The starting design is a 63-residue minibinder whose three helices sit against a largely helical part of its target, the C repressor.

Target sequence: MLTTRCAPDTSLRFMSDGVTSIHKGRQPKRPHYVREWAEQRGMRAVDLAIELDVDKSVVSRWFSGSTPSEESQAKLAAFFGCEPESLFRHPDDDWLAKFFKDRERDEVERIKSTLETAFPRKAVGQTGS

Starting binder sequence: SKPIEEMTPEEGFELFERDMDVFVEKMEKAKREAEEKGDPELYSKVKEKLLKESPILQRVFLN

Modelled complex:
Amino acid sequence: MLTTRCAPDTSLRFMSDGVTSIHKGRQPKRPHYVREWAEQRGMRAVDLAIELDVDKSVVSRWFSGSTPSEESQAKLAAFFGCEPESLFRHPDDDWLAKFFKDRERDEVERIKSTLETAFPRKAVGQTGS
Amino acid sequence: SKPIEEMTPEEGFELFERDMDVFVEKMEKAKREAEEKGDPELYSKVKEKLLKESPILQRVFLN
Repeated sequence: MLTTRCAPDTSLRFMSDGVTSIHKGRQPKRPHYVREWAEQRGMRAVDLAIELDVDKSVVSRWFSGSTPSEESQAKLAAFFGCEPESLFRHPDDDWLAKFFKDRERDEVERIKSTLETAFPRKAVGQTGS
Repeated sequence: SKPIEEMTPEEGFELFERDMDVFVEKMEKAKREAEEKGDPELYSKVKEKLLKESPILQRVFLN
């Protein structure tokens, strides 16, 4: 039954009821999403280090929560094709934020409702796909 | 339908935006039709078809 939701939800559901896509009640996650931006492209730390011509240990520290320097943020953003500030949002959230950006609030709520119906959090007695 | 890895970031987002607009519109229509006809398979089939046609939406929502 939907009331017993699954175990601690690690999926990033964009349609939560105003709860952000970030885990609640814990220590703040990393202050940025560089790891997730790399993962969107199928890249490990070593792969990203090669592309940016930096030491792997630098990237590993970023993936562990170290904040890239302003210069590194610019290089990362240029490589990922985003703004430096986008590195502080999950890539899927960044695209969704851009998608919703200039829409009326009622339209945003309608679209979110449609997406929640199409992509329910769990199999709610029906396996949709 | 070119692989996402071969797109510029701008191309990727533009395709995402277009696929999202189409998806939302068609799923709203499919929901109404499925309810009117009592045919939940219609909703599921439309969803499956649209996702099959959009690797970007698959990645964003099914990954």

Helix 1 makes most of the contacts, laying the binder's F13, F16, M20, F23 and V24 along a hydrophobic surface formed by the target's W95, L96, F99, I111, L115 and F119. Beside it, the binder's D21 and E28 form salt bridges with the target's R103 and R110. Helix 2 reaches the target's A118 and F119, and helix 3 also closes on F119. All structures and effects described here are model-based predictions, and none has been tested experimentally.

The first variant combines E to K at position 5, a loop site with no steady contact, and E to Q at position 17, which lies against the target's F99 from helix 1. Its predicted effect, relative to the starting design, is to improve binding. K5 grazes the target's R41, while Q17 stays on F99. Removing two negative charges may help, but neither substitution can be credited alone. Both are carried forward in the running best.

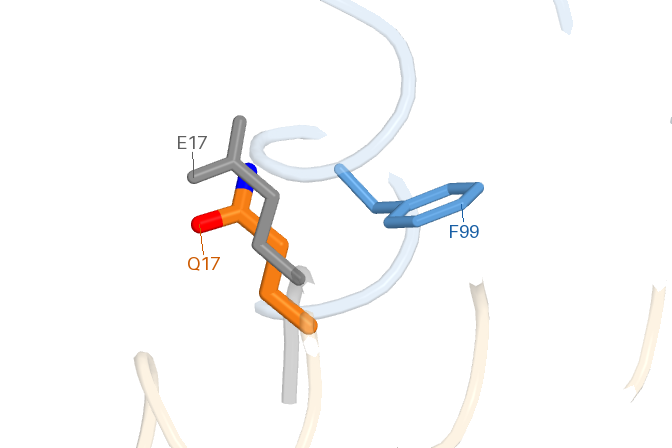
E to Q at position 17 beside the target's F99, with the old side chain gray, the new one orange and target residues blue. The close-ups each come from a single predicted structure, whose polar contacts are dashed; the text counts only contacts that most of the models share.

Next come P to S at position 9 and D to H at position 21, both in helix 1. The proline rests on the target's F80 and G81, and the aspartate pairs with its R103. Relative to the running best, the predicted interaction is weaker. S9 only brushes its neighbours, and H21 has no steady partner. Lost packing, the lost salt bridge or both could be responsible.

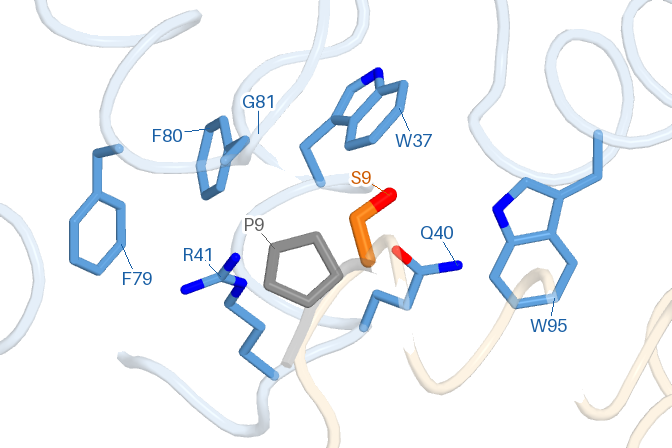
P to S at position 9, with target residues including R41, F80, G81 and W95.

In helix 2, K to F at position 47 replaces a lysine that hydrogen-bonds to the backbone of the target's A118. The modelled effect on binding is a probable impairment. The ring settles against the target's A118 and F119 but cannot donate that hydrogen bond, and the binder's Y43 stops packing on A118. The new hydrophobic contact apparently does not repay those losses.

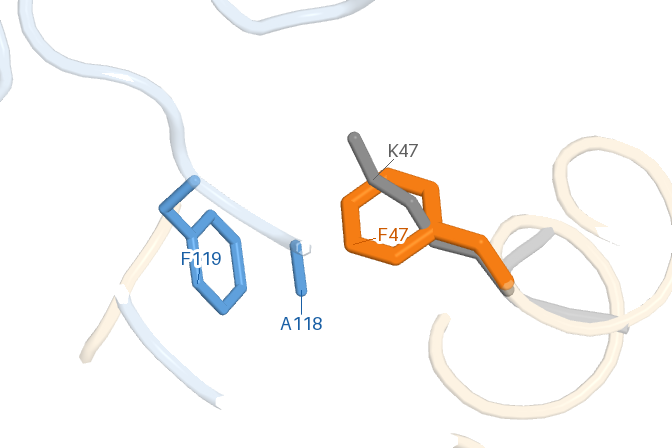
K to F at position 47 by the target's A118 and F119, with the old binder laid onto the new pose.

K to F at position 47 is then paired with K to R at position 49, a helix 2 site with no steady target contact. This variant shows reduced binding in the prediction. R49 finds no partner either, and the changes around the target's A118 recur. Although the binder's F16 gains contact with the target's F99, the cost of replacing K47 seems to remain.

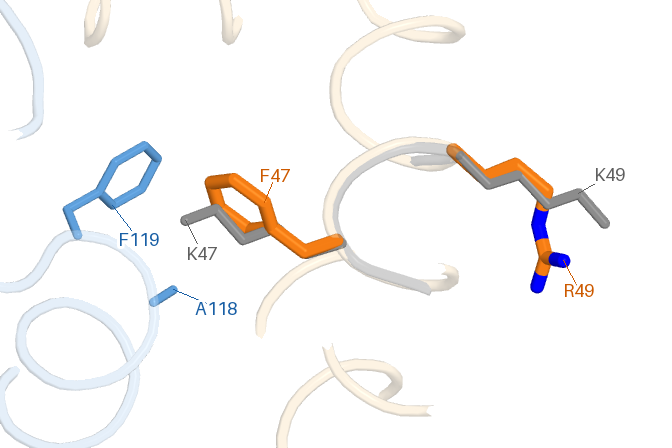
K to F at position 47 and K to R at position 49, with the target's A118 and F119 and the old binder laid onto the new pose.

F to Y at position 16 adds a hydroxyl to a helix 1 ring that sits on the target's W95 and L96. Under this variant, interaction is predicted to be strongly disfavoured. The binder cannot be placed reliably, so there are no new contacts to read. Plausibly, this hydrophobic site offers the hydroxyl neither room nor a partner.

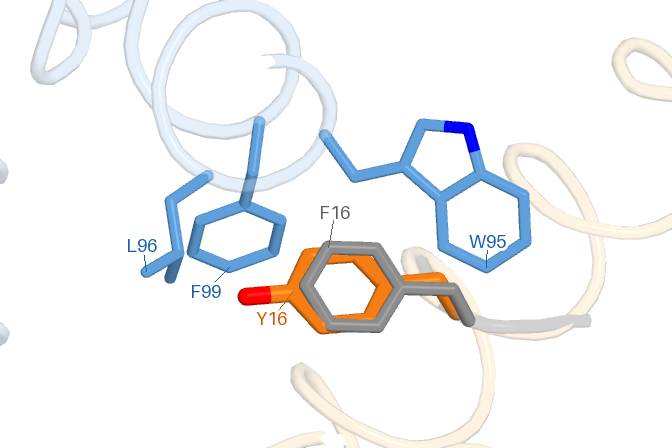
F to Y at position 16, laid onto the earlier pose, with the target's W95, L96 and F99.

F to I at position 16 removes the same ring, together with R to H at position 59, where the helix 3 arginine forms a salt bridge with the target's D92. The pair is computed to be highly unfavourable, and no trustworthy pose emerges. Isoleucine lacks a flat aromatic face, and histidine is short and mostly neutral, so either could contribute.

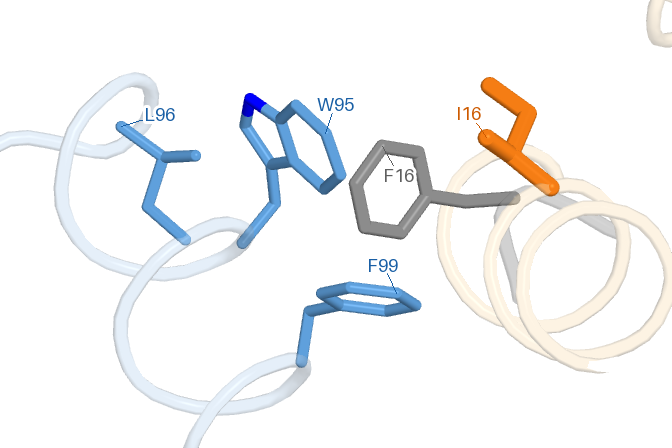
F to I at position 16, with the target's W95, L96 and F99.

Within helix 3, R to I at position 59 replaces the partner of the target's D92, and F to V at position 61 replaces a ring touching its L115 and F119. What this does to predicted binding is reduce it sharply. I59 makes no steady contact, V61 retains only F119, and the binder shifts, its P9 leaving the target's G81 and its V60 moving from D92 to W95. Losing a charge pair and hydrophobic bulk together probably unseats it.

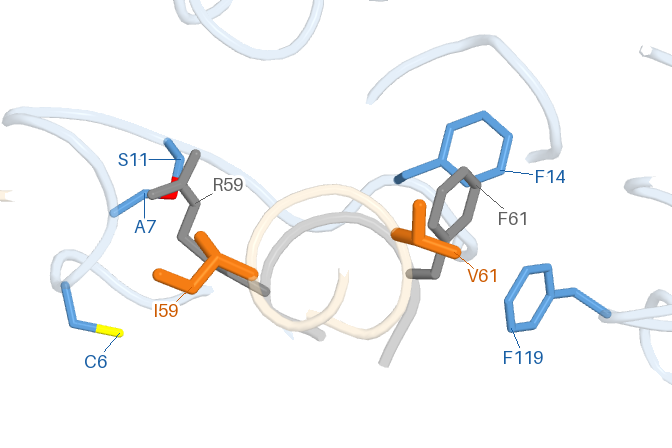
R to I at position 59 and F to V at position 61, with the target's F119, C6, A7, S11 and F14 and the old binder laid onto the new pose.

F to Y at position 61 alters only the ring against the target's L115 and F119. Relative to the running best, the modelled interaction is much weaker, and the binder's placement becomes uncertain. Tyrosine keeps the ring, so the likely trouble is fitting a polar tip among nonpolar side chains.

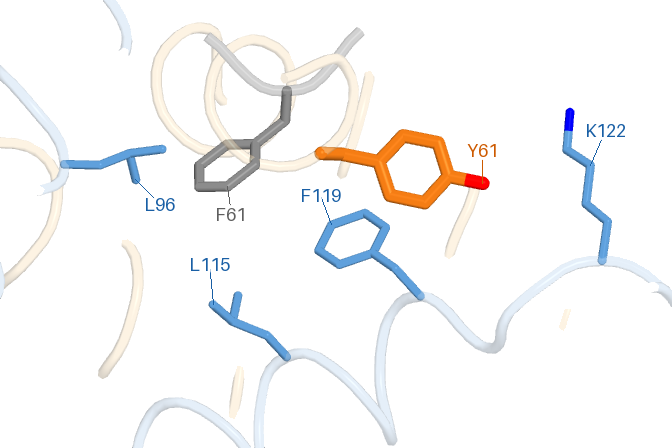
F to Y at position 61, with the target's L96, L115, F119 and K122.

Back in helix 1, Q to I at position 17 changes a residue lying on the target's F99. The prediction is a probable impairment, and a large one, with no dependable pose. Contacts do not explain this. Glutamate and glutamine both fit here, so isoleucine's branching near the backbone may suit the helix or the space poorly.

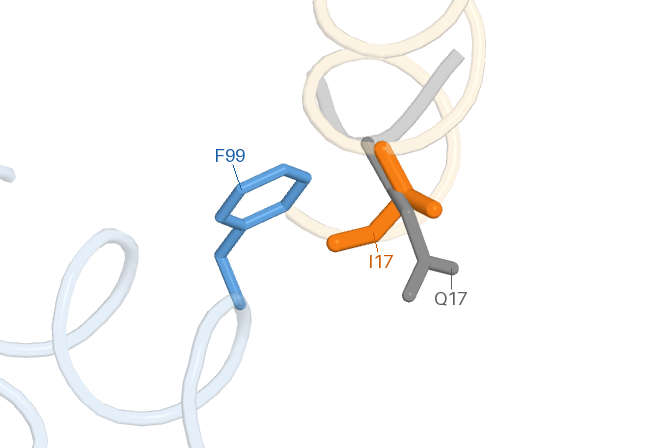
Q to I at position 17, laid onto the earlier pose, beside the target's F99.

F to Y at position 23 modifies the helix 1 ring that meets the target's L115, A118 and F119. This variant shows greatly reduced binding in the model and cannot be positioned with confidence. The ring probably fits this nonpolar site too closely to accept a hydroxyl.

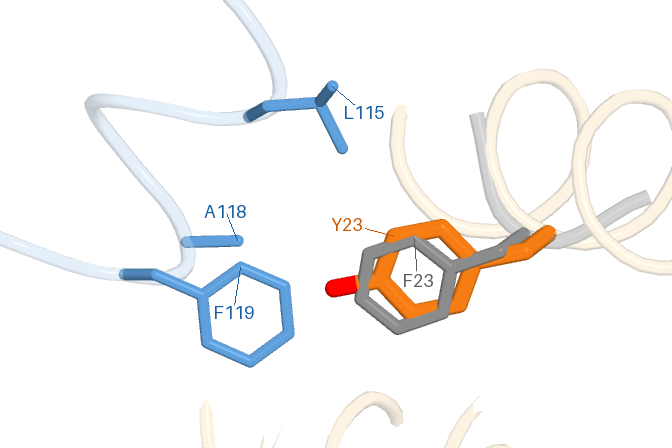
F to Y at position 23, laid onto the earlier pose, with the target's L115, A118 and F119.

G to K at position 12 puts a long side chain where helix 1 only skims the target's W95. Under this variant, interaction is expected to be disfavoured. K12 does lean on W95, but the binder's P9 loses the target's F80 and G81. The added bulk may lever the start of the helix away.

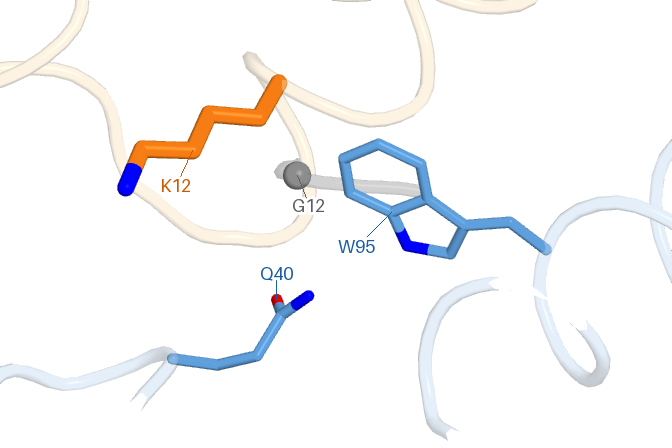
G to K at position 12, with the target's Q40 and W95.

L to K at position 51 changes a helix 2 residue resting on the target's F119. The computed effect is unfavourable. Lysine still reaches F119, but the binder's Y43 loses both its packing and its hydrogen bond with the target's A118. A charge at this hydrophobic spot may disturb how helix 2 sits.

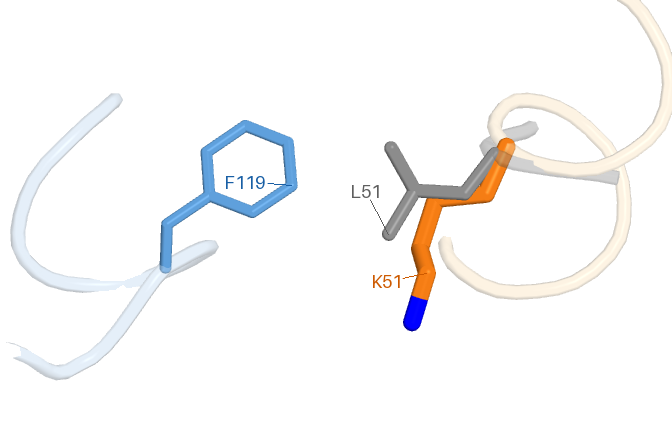
L to K at position 51, beside the target's F119.

F to H at position 16 offers the target's W95 and L96 a smaller, more polar ring. What it does to predicted binding is cut it severely. H16 keeps W95 but loses L96, and new contacts from the binder's M20 and D21 to the target's W95 and F99 do not compensate. Being aromatic is apparently not enough.

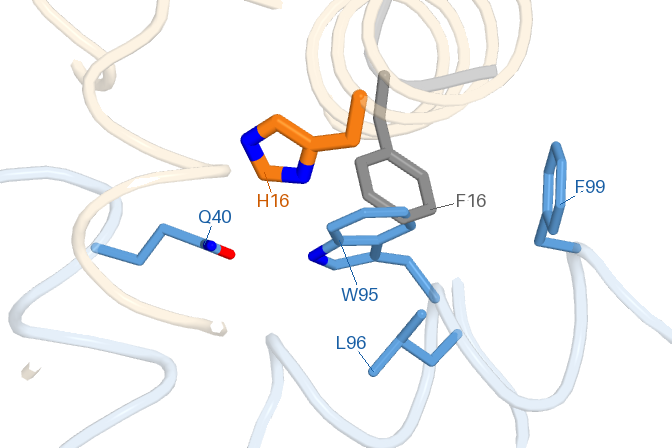
F to H at position 16, with the target's Q40, W95, L96 and F99.

F to Q at position 16 presents the same two target residues with a flexible amide. Relative to the running best, the predicted interaction is far weaker. Q16 touches and hydrogen-bonds to the target's W95, but its L96 contact is gone and the pose shifts. Taken together, the variants here suggest a need for phenylalanine's shape and nonpolar surface.

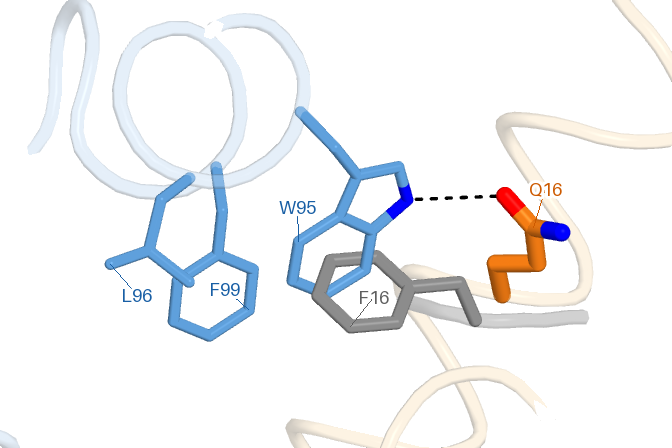
F to Q at position 16, with the target's W95, L96 and F99.

L to K at position 62 replaces a helix 3 leucine that touches the target's F119. The modelled result is a probable wash, so the running best stays. K62 makes no steady contact, which suggests that the leucine's contribution is peripheral and that a charge here can face solvent.

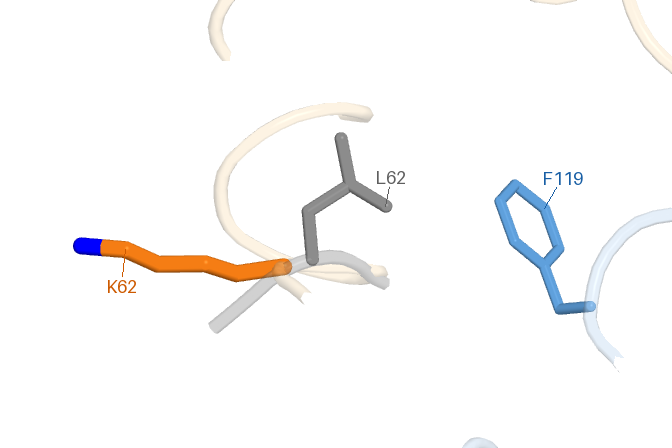
L to K at position 62, with the target's F119.

F to V at position 23 shrinks the side chain spanning the target's L115, A118 and F119. This variant shows much poorer predicted binding, and no reliable pose is found. Valine is presumably too short to bridge the site. Considered alongside tyrosine, it suggests that both size and nonpolar character matter.

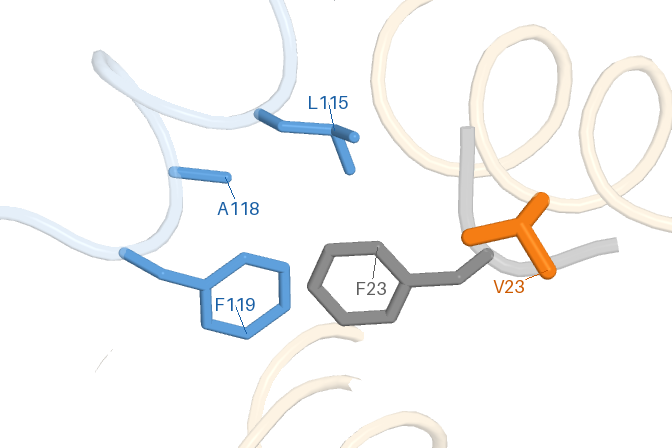
F to V at position 23, with the target's L115, A118 and F119.

I to L at position 4 changes a residue in the binder's N-terminal loop that just grazes the target's Q40. Under this variant, interaction is predicted to be favoured. L4 now nestles against the target's W95, probably because branching farther from the backbone lets the same nonpolar bulk reach the indole. It becomes the running best.

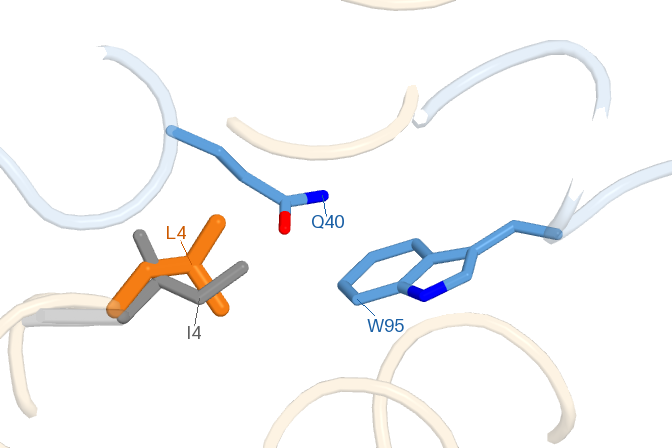
I to L at position 4, with the target's Q40 and W95.

The best design overall thus carries I to L at position 4, E to K at position 5 and E to Q at position 17. It is predicted to bind far better than the start, through a confidently modelled interface.

Final binder sequence: SKPLKEMTPEEGFELFQRDMDVFVEKMEKAKREAEEKGDPELYSKVKEKLLKESPILQRVFLN

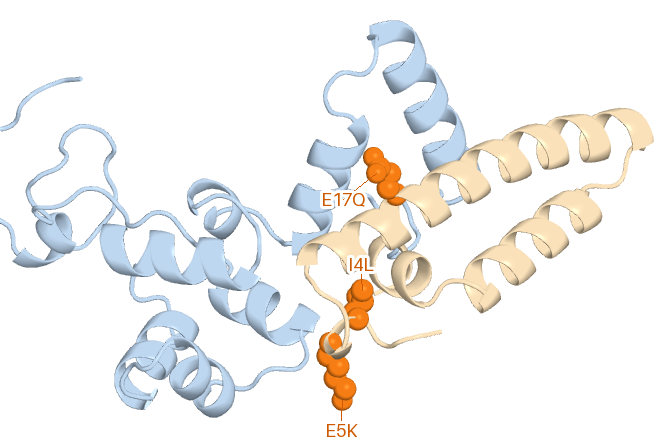
The final complex, with the target pale blue, the binder pale orange and the side chains that differ from the start as orange spheres.

For this target, the predictions favour phenylalanine at three binder positions: 16 against the target's W95 and L96, and 23 and 61 against its L115 and F119. Every variant with a smaller or more polar side chain there fares much worse, even with tyrosine. They also favour leucine at binder positions 4 and 51, glycine over lysine at 12, glutamine over isoleucine at 17, and a hydrogen-bonding lysine over a ring at 47. Keeping the binder's P9 and the salt bridges from its D21 and R59 looks prudent, although these were changed only in combination, as was K5. Position 62 tolerates a charge. Above all, the predictions favour extending nonpolar contact at the edge, as on the target's W95, while avoiding bulk or charge that displaces existing contacts.